# Substitutions in a nanobody against a DUF3298 domain-containing protein

The target, a DUF3298 domain-containing protein: MSEKVYDVDLPSPKFGMFDPVFYDGMRTEIANNNFYYAYDESGVMCPWYYIPIFMDGFISIQLVPETDLKGVSND

The starting nanobody, numbered sequentially along its chain: DVQLVESGGGLVQAGGSLRLSCAASGFTFSNYVMYWGRQAPGKGREWVSGITFSGFSSAYASSVKGRFTISRDNAKNTLYLQMNNLKPEDTALYYCARIDITGLERAYWGQGTQVTVSS

Computed backbone of the complex, before any changes:
Amino acid sequence: MSEKVYDVDLPSPKFGMFDPVFYDGMRTEIANNNFYYAYDESGVMCPWYYIPIFMDGFISIQLVPETDLKGVSND
Amino acid sequence: DVQLVESGGGLVQAGGSLRLSCAASGFTFSNYVMYWGRQAPGKGREWVSGITFSGFSSAYASSVKGRFTISRDNAKNTLYLQMNNLKPEDTALYYCARIDITGLERAYWGQGTQVTVSS
Repeated sequence: MSEKVYDVDLPSPKFGMFDPVFYDGMRTEIANNNFYYAYDESGVMCPWYYIPIFMDGFISIQLVPETDLKGVSND
Repeated sequence: DVQLVESGGGLVQAGGSLRLSCAASGFTFSNYVMYWGRQAPGKGREWVSGITFSGFSSAYASSVKGRFTISRDNAKNTLYLQMNNLKPEDTALYYCARIDITGLERAYWGQGTQVTVSS
């Protein structure tokens, strides 16, 4: 197995596969067991996740930055 | 062997109810987004409802919202569609489908169960 090497320290992912999350107010769940690291639109290096999004007439799997996701609070 | 087997269809009068089941085997059911689709005679396939892995999120086509309820029981490897207040335009072959989140082209479908709503 190969390790990825980056020129910056990588933040730890907040979410794992199947975790419930909110994206733009919509309920969904994390679809992937591996994370993709990239800069978001604001230049922040963060994990990116695949999420299923229900569209009018179909289901789309979208890749979104962690900075656009909110976790589900247990309190 | 991926298998999806629908049941629970039949003939029902308008205003009636049916509950469809989709028994899944040959794959880890809880790892997949599942959906119901339908196809009326002479028409293309129509997406009806979808549900995420644990059921945390679900969605409905506007034509059935408020009347149909999707659910899943991951312990029984079964997907459900509760259909209430049925209308003649709901007449169709109903099928369940599995979304492959790693592939762009493969959907696995059952053979379907016929729902016929008489006026």

Every structure and outcome described here was predicted by computation, and none was measured.

## Trial 1: V33F/F56D

The pair V33F/F56D ranked far worse than its parent, the starting nanobody. Binder V33 in CDR1 had rested against target P52. Binder F56 in CDR2 had lain among target P20, F22, R27, T28, E29 and V72, with a backbone hydrogen bond to R27. The variant could not be placed reliably on the target. Aspartate probably suited this partly nonpolar site poorly, but the two substitutions' effects could not be separated.

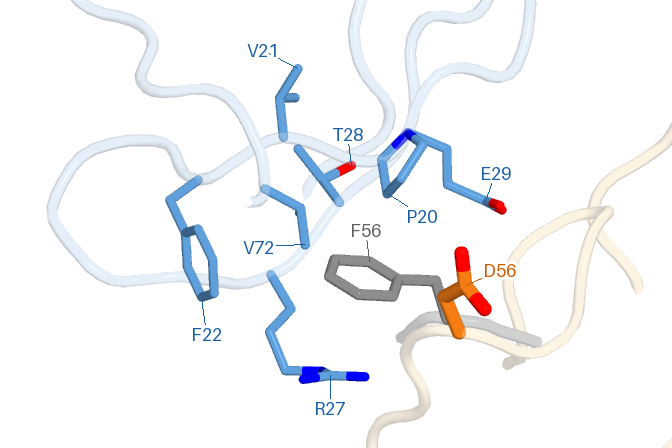
F56D overlaid on the parent's pose, with the old side chain gray, the new one orange, and target residues including P20, F22 and V72 blue. Here and below, any dashes link polar atoms that lie close in one sampled model; the text counts only contacts that most of the models share.

## Trial 2: G55Y

G55Y was strongly disfavored by the calculation. The CDR2 glycine had only grazed target E29, and the tyrosine variant had no dependable docked position. Glycine allows backbone angles that strain other residues, so it may have mattered for the loop's shape despite making so little contact.

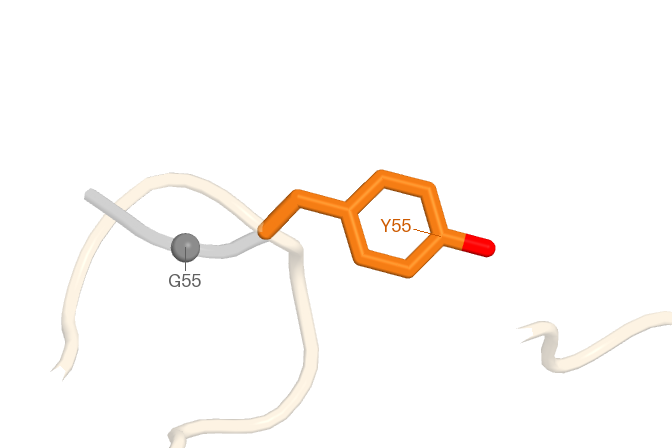
G55Y, with no target residue near enough to be drawn.

## Trial 3: F53N/S58I

F53N/S58I came out far behind in the prediction. In the parent's CDR2, F53 had contacted target F18, E29 and A31 and made a backbone hydrogen bond to E29, whereas S58 had hardly reached target F54. No trustworthy complex emerged. Loss of the aromatic ring was the likelier cause, although this trial alone could not establish that.

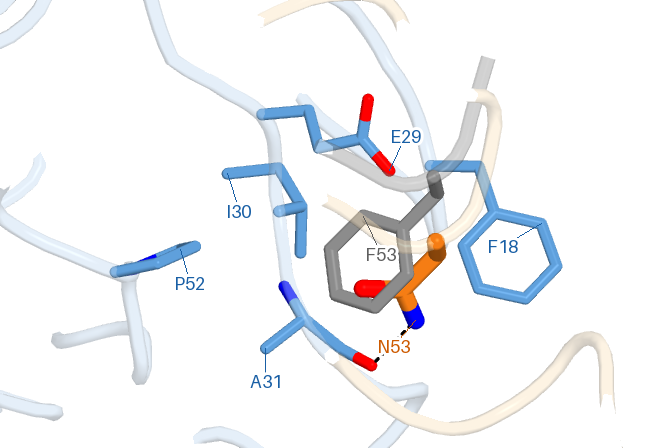
F53N beside target F18, E29, I30, A31 and P52.

## Trial 4: S30R/I51P

Together, S30R and I51P were predicted to be very harmful. Binder S30 in CDR1 had just brushed target F18, as binder I51 in CDR2 had target F54, and the variant's placement was uncertain. Such slight contacts did not explain the loss. Proline restricts the backbone and removes its amide hydrogen, so it may have distorted the start of CDR2, though the arginine could also have contributed.

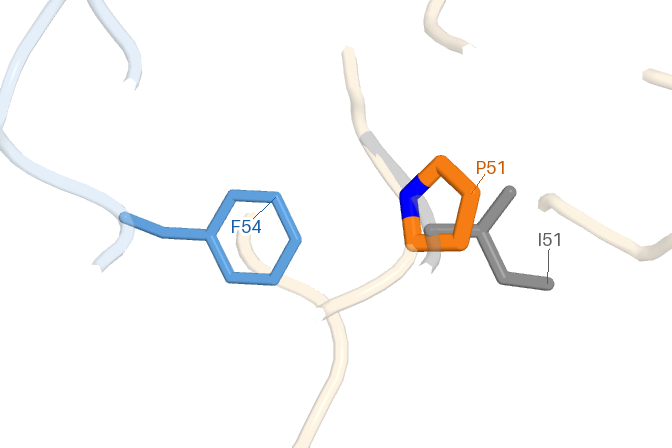
I51P superimposed on the parent's pose near target F54.

## Trial 5: F56W

F56W was predicted to be harmless, ranking about level with the parent, and was not carried forward. Tryptophan kept the phenylalanine's target neighbors and also reached V21, but the backbone hydrogen bond to target R27 disappeared. The site apparently had room for a larger aromatic ring, with no net benefit from the extra surface.

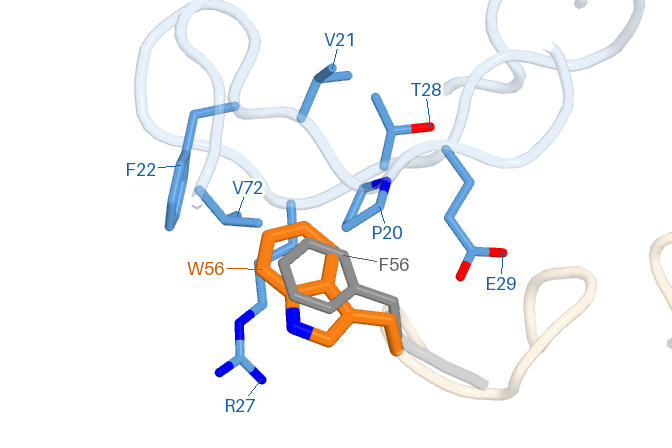
F56W among target residues including P20, V21, F22 and R27.

## Trial 6: S54K

S54K ranked better and became the new parent. The CDR2 serine had hydrogen-bonded to target E29 through both side chain and backbone. Lysine kept the backbone bond and lay against target F18 and E29. Binder G55 and F56 gained backbone hydrogen bonds to E29, while binder Y35 lost contact with target I59.

Lysine's long hydrocarbon stem can cover nonpolar surface, and the loop may have settled more favorably around E29. Its positive charge was compatible with that glutamate, but no salt bridge was seen.

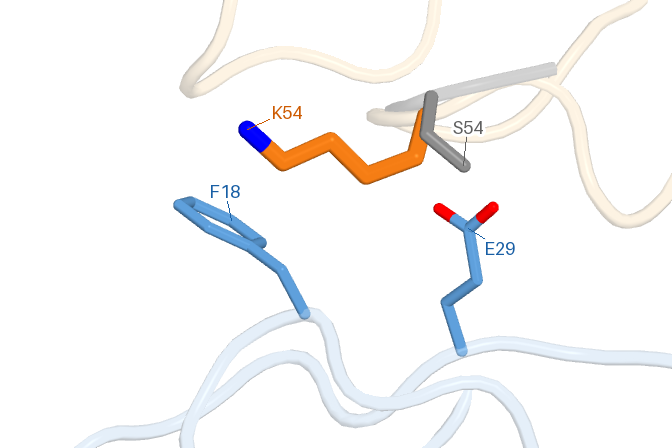
S54K next to target F18 and E29.

## Trial 7: G55N

The predicted effect of G55N was negative. Asparagine preserved the backbone bond to target E29 and added contacts with P20 and E29, while binder T52 reached target P52 and binder S57 reached target T28. However, binder F56 lost target P20 and F22, and binder N31 lost target F18. The new contacts apparently came at the expense of more valuable ones, particularly those of the neighboring ring.

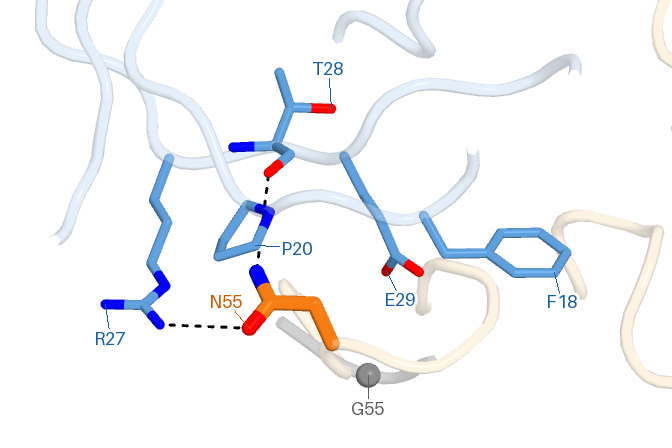
G55N, with the parent laid onto the new pose, near target F18, P20, R27, T28 and E29.

## Trial 8: F53N

On its own, F53N ranked far worse than the parent. The binder's phenylalanine had touched target F18, E29, A31 and P52, and without it the prediction found no convincing arrangement. Asparagine has the same backbone groups for bonding to E29, so the loss pointed to the side chain: a small polar amide probably could not replace a broad nonpolar ring.

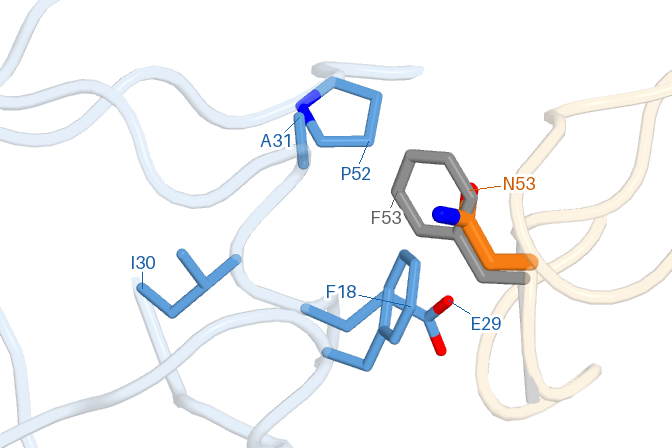
F53N with target F18, E29, I30, A31 and P52 around it.

## Trial 9: F56N

The calculation strongly disfavored F56N. In the parent, F56 had occupied the patch around target P20, F22 and V72, with backbone bonds to target R27 and E29. The variant's docking was too uncertain to interpret. Because asparagine is neutral, the result suggested that removing the ring was damaging even without introducing a charge.

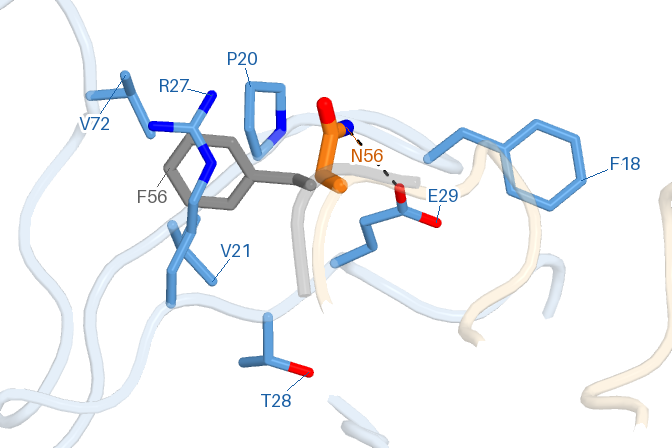
F56N facing target residues including P20, R27, E29 and V72.

## Trial 10: T52M/K54V

T52M/K54V came out ahead in the prediction, and both substitutions were carried forward. Binder T52 in CDR2 had hydrogen-bonded to target E29 and contacted E29 and F54. Methionine gave up that bond but extended across target T28, E29, P52, I53 and F54. Valine at binder position 54 retained the contact and backbone bond with E29 but no longer reached target F18.

Elsewhere, binder S57 gained a backbone bond to E29. Target P52 met binder I101 and parted from binder V33 and F53, and F53 also stopped leaning on E29. Flexible, nonpolar methionine plausibly suited these target strands, but neither substitution was tested alone, so the credit belonged to the pair.

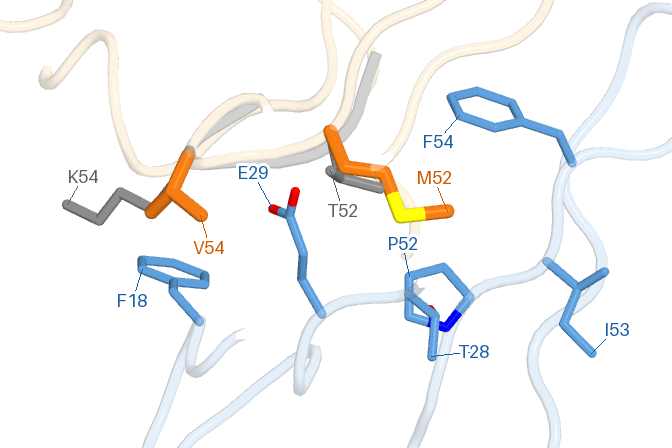
T52M/K54V alongside target F18, T28, E29, P52, I53 and F54.

## Trial 11: V54D

V54D had a large negative predicted effect. The binder's valine had sat against target E29 while its backbone hydrogen-bonded to the same residue. With aspartate, no reliable complex was obtained. Serine, lysine and valine had all been accommodated here, which made repulsion between the new carboxylate and E29 a reasonable inference.

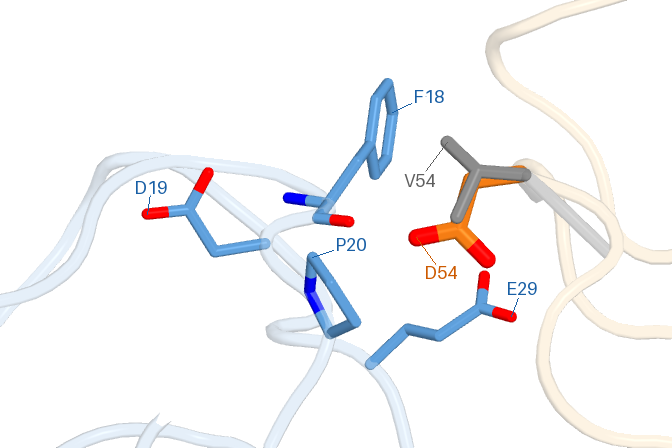
V54D overlaid on the parent's pose beside target F18, D19, P20 and E29.

## Trial 12: F56L/S57Y

The double substitution F56L/S57Y ranked far worse. Binder F56 had covered target P20, F22, R27, E29 and V72. Its CDR2 neighbor S57 had hydrogen-bonded to the backbone of R27 and, through its own backbone, to E29. The variant's position was unresolved. Leucine is nonpolar but lacks a flat aromatic face, and tyrosine holds its hydroxyl much farther out than serine does, so either change could have been responsible.

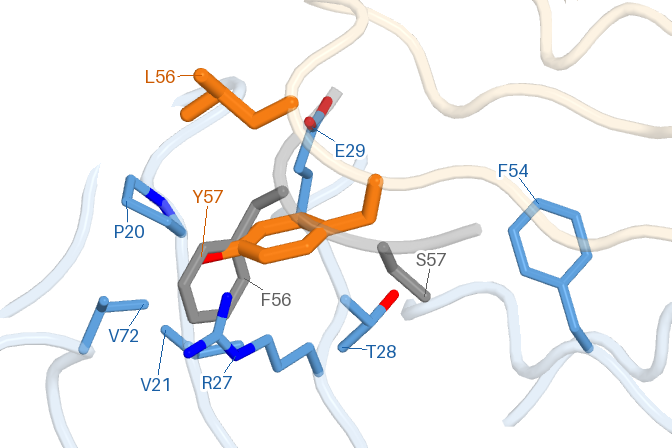
F56L/S57Y near target residues including P20, R27, E29 and F54.

## Trial 13: F56R

F56R was predicted to be highly harmful. The parent's ring had been seated against target P20, F22 and V72 and alongside R27 and E29, but the arginine variant could not be positioned with confidence. Arginine is large, so bulk alone seemed insufficient. Its charge may have been costly to bury beside nonpolar residues and target R27, even with E29 nearby.

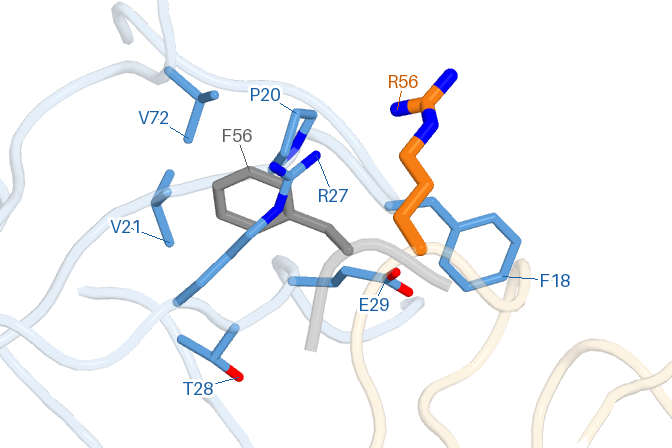
F56R amid target residues including P20, R27, E29 and V72.

## Trial 14: F53W

The calculation favored F53W, and this variant became the parent. Binder F53 had by now been resting only on target F18, with a backbone bond to E29. Tryptophan kept both interactions and also lay against target E29, A31 and P52. Binder S57 gained target T28, while binder N31 lost target F18 and binder M52 lost target I53. The larger indole ring probably spanned this mostly nonpolar patch more fully than phenylalanine had.

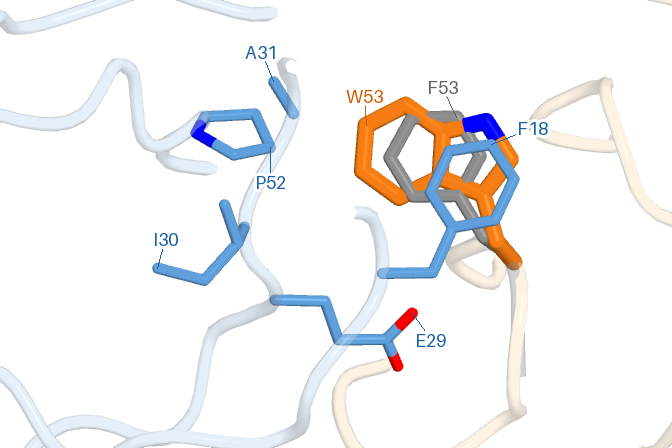
F53W beside target F18, E29, I30, A31 and P52.

## Trial 15: S57V

With S57V, the design fell far behind in the prediction. Valine kept the contacts with target R27 and T28 and the backbone bond to E29, and added contacts with target E29 and F54. Lacking a hydroxyl, however, it lost serine's hydrogen bond to the R27 backbone, and binder M52 also lost target T28. A well-placed polar bond to this target strand seemed to be worth more than extra nonpolar contact.

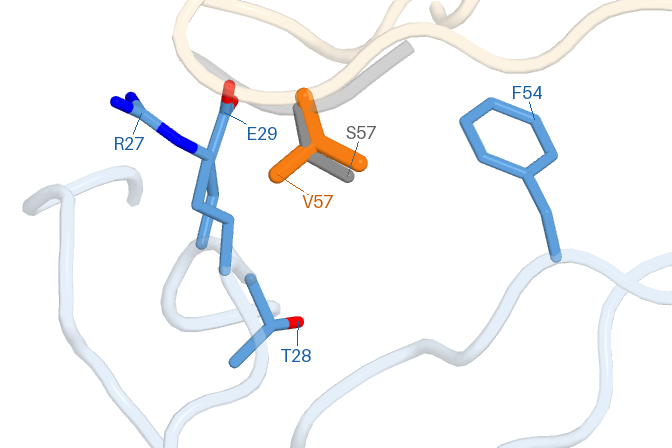
S57V next to target R27, T28, E29 and F54.

## Trial 16: N31L/W53N

N31L/W53N was heavily disfavored by the calculation. Binder N31 in CDR1 had made only glancing contact with target F18, whereas W53 had stretched over target F18, E29, A31 and P52. No credible docking emerged. Asparagine at position 53 had already been damaging alone, so loss of the ring probably sufficed, and the effect of N31L remained unknown.

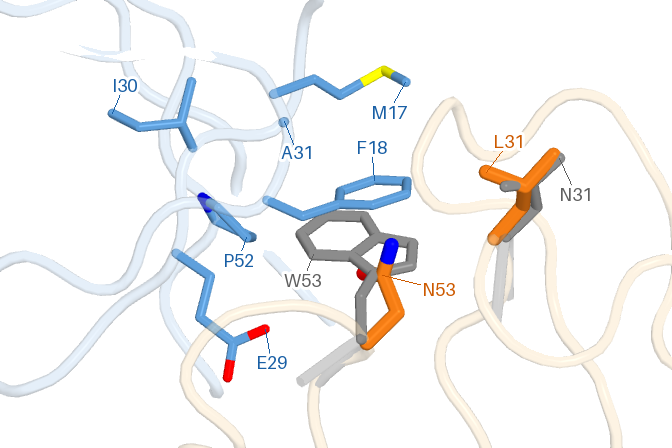
N31L/W53N laid onto the parent's pose near target residues including M17, F18, A31 and P52.

## Trial 17: S57R

The predicted effect of S57R was strongly negative. The binder's serine had fitted against target R27 and T28, hydrogen-bonding to R27 and E29, and the arginine variant gave no dependable interface. A long, charged side chain probably could not reproduce serine's short link to the R27 backbone, and it may also have been repelled by that residue's charge.

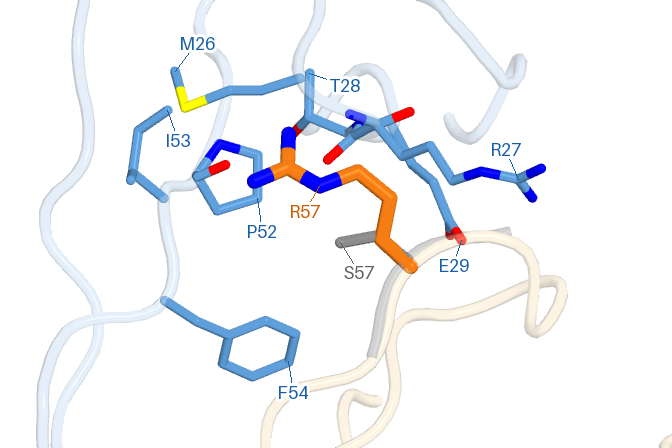
S57R superimposed on the parent's pose with target residues including R27, T28, E29 and F54.

## Trial 18: F56N

Tried on the current parent, F56N ranked far worse. Binder F56 had still contacted target P20, F22, R27, E29 and V72, with a backbone bond to E29, and the variant's placement was again uncertain. The substitutions at binder positions 52 to 54 had apparently not made this ring dispensable.

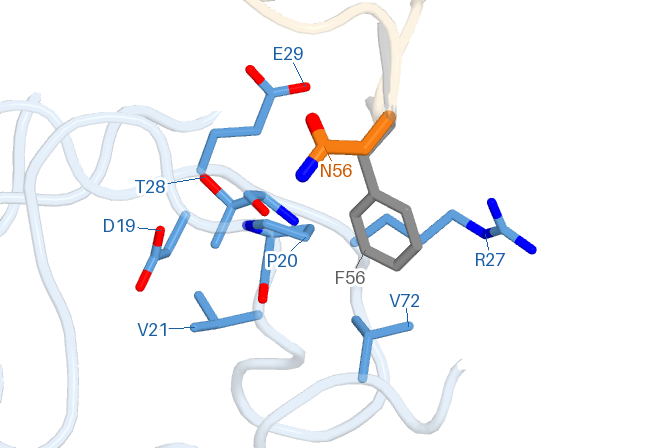
F56N overlaid on the parent's pose among target residues including P20, R27, E29 and V72.

## The final design: T52M/F53W/S54V

The best design was the one from trial 14, carrying T52M/F53W/S54V, with position 54 having passed through lysine. It ranked far better than the starting nanobody, and its interface was predicted with moderate confidence.

Its sequence: DVQLVESGGGLVQAGGSLRLSCAASGFTFSNYVMYWGRQAPGKGREWVSGIMWVGFSSAYASSVKGRFTISRDNAKNTLYLQMNNLKPEDTALYYCARIDITGLERAYWGQGTQVTVSS

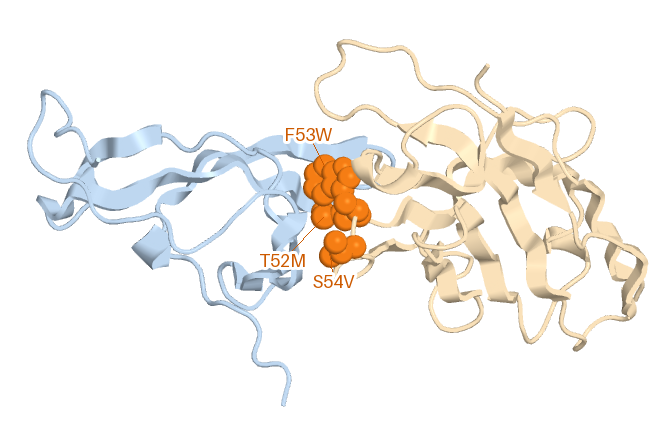
The final complex, with the target pale blue, the binder pale orange, and the side chains changed by T52M/F53W/S54V as orange spheres.

## What the predictions favored against this target

Binder positions 52 to 57 in CDR2 carried the modelled interface, with the backbone from 53 to 57 hydrogen-bonding to target E29. Around them, binder V33 and Y35 met target I59, binder W47 met G57, binder A59 met F54, and binder I101 met P52 and I61, though none of these positions was tested alone.

The predictions favored aromatic side chains at binder positions 53 and 56. Tryptophan did best at 53, over target F18, A31 and P52, while phenylalanine and tryptophan served about equally at 56, against target P20, F22 and V72. Small residues were preferred beside these rings: glycine at 55, and serine at 57 with its bond to the target R27 backbone. Methionine at 52 and valine at 54 were favored as a pair, and lysine also suited 54.

The changes to avoid, according to the predictions, were replacing either ring with a polar or charged side chain, placing an acid at 54 beside target E29, enlarging G55, and exchanging S57 for a bulkier residue. Proline at 51 was also suspect, though it was only tried in a pair. Added contact was disfavored when it displaced an aromatic ring or cost the serine its hydrogen bond.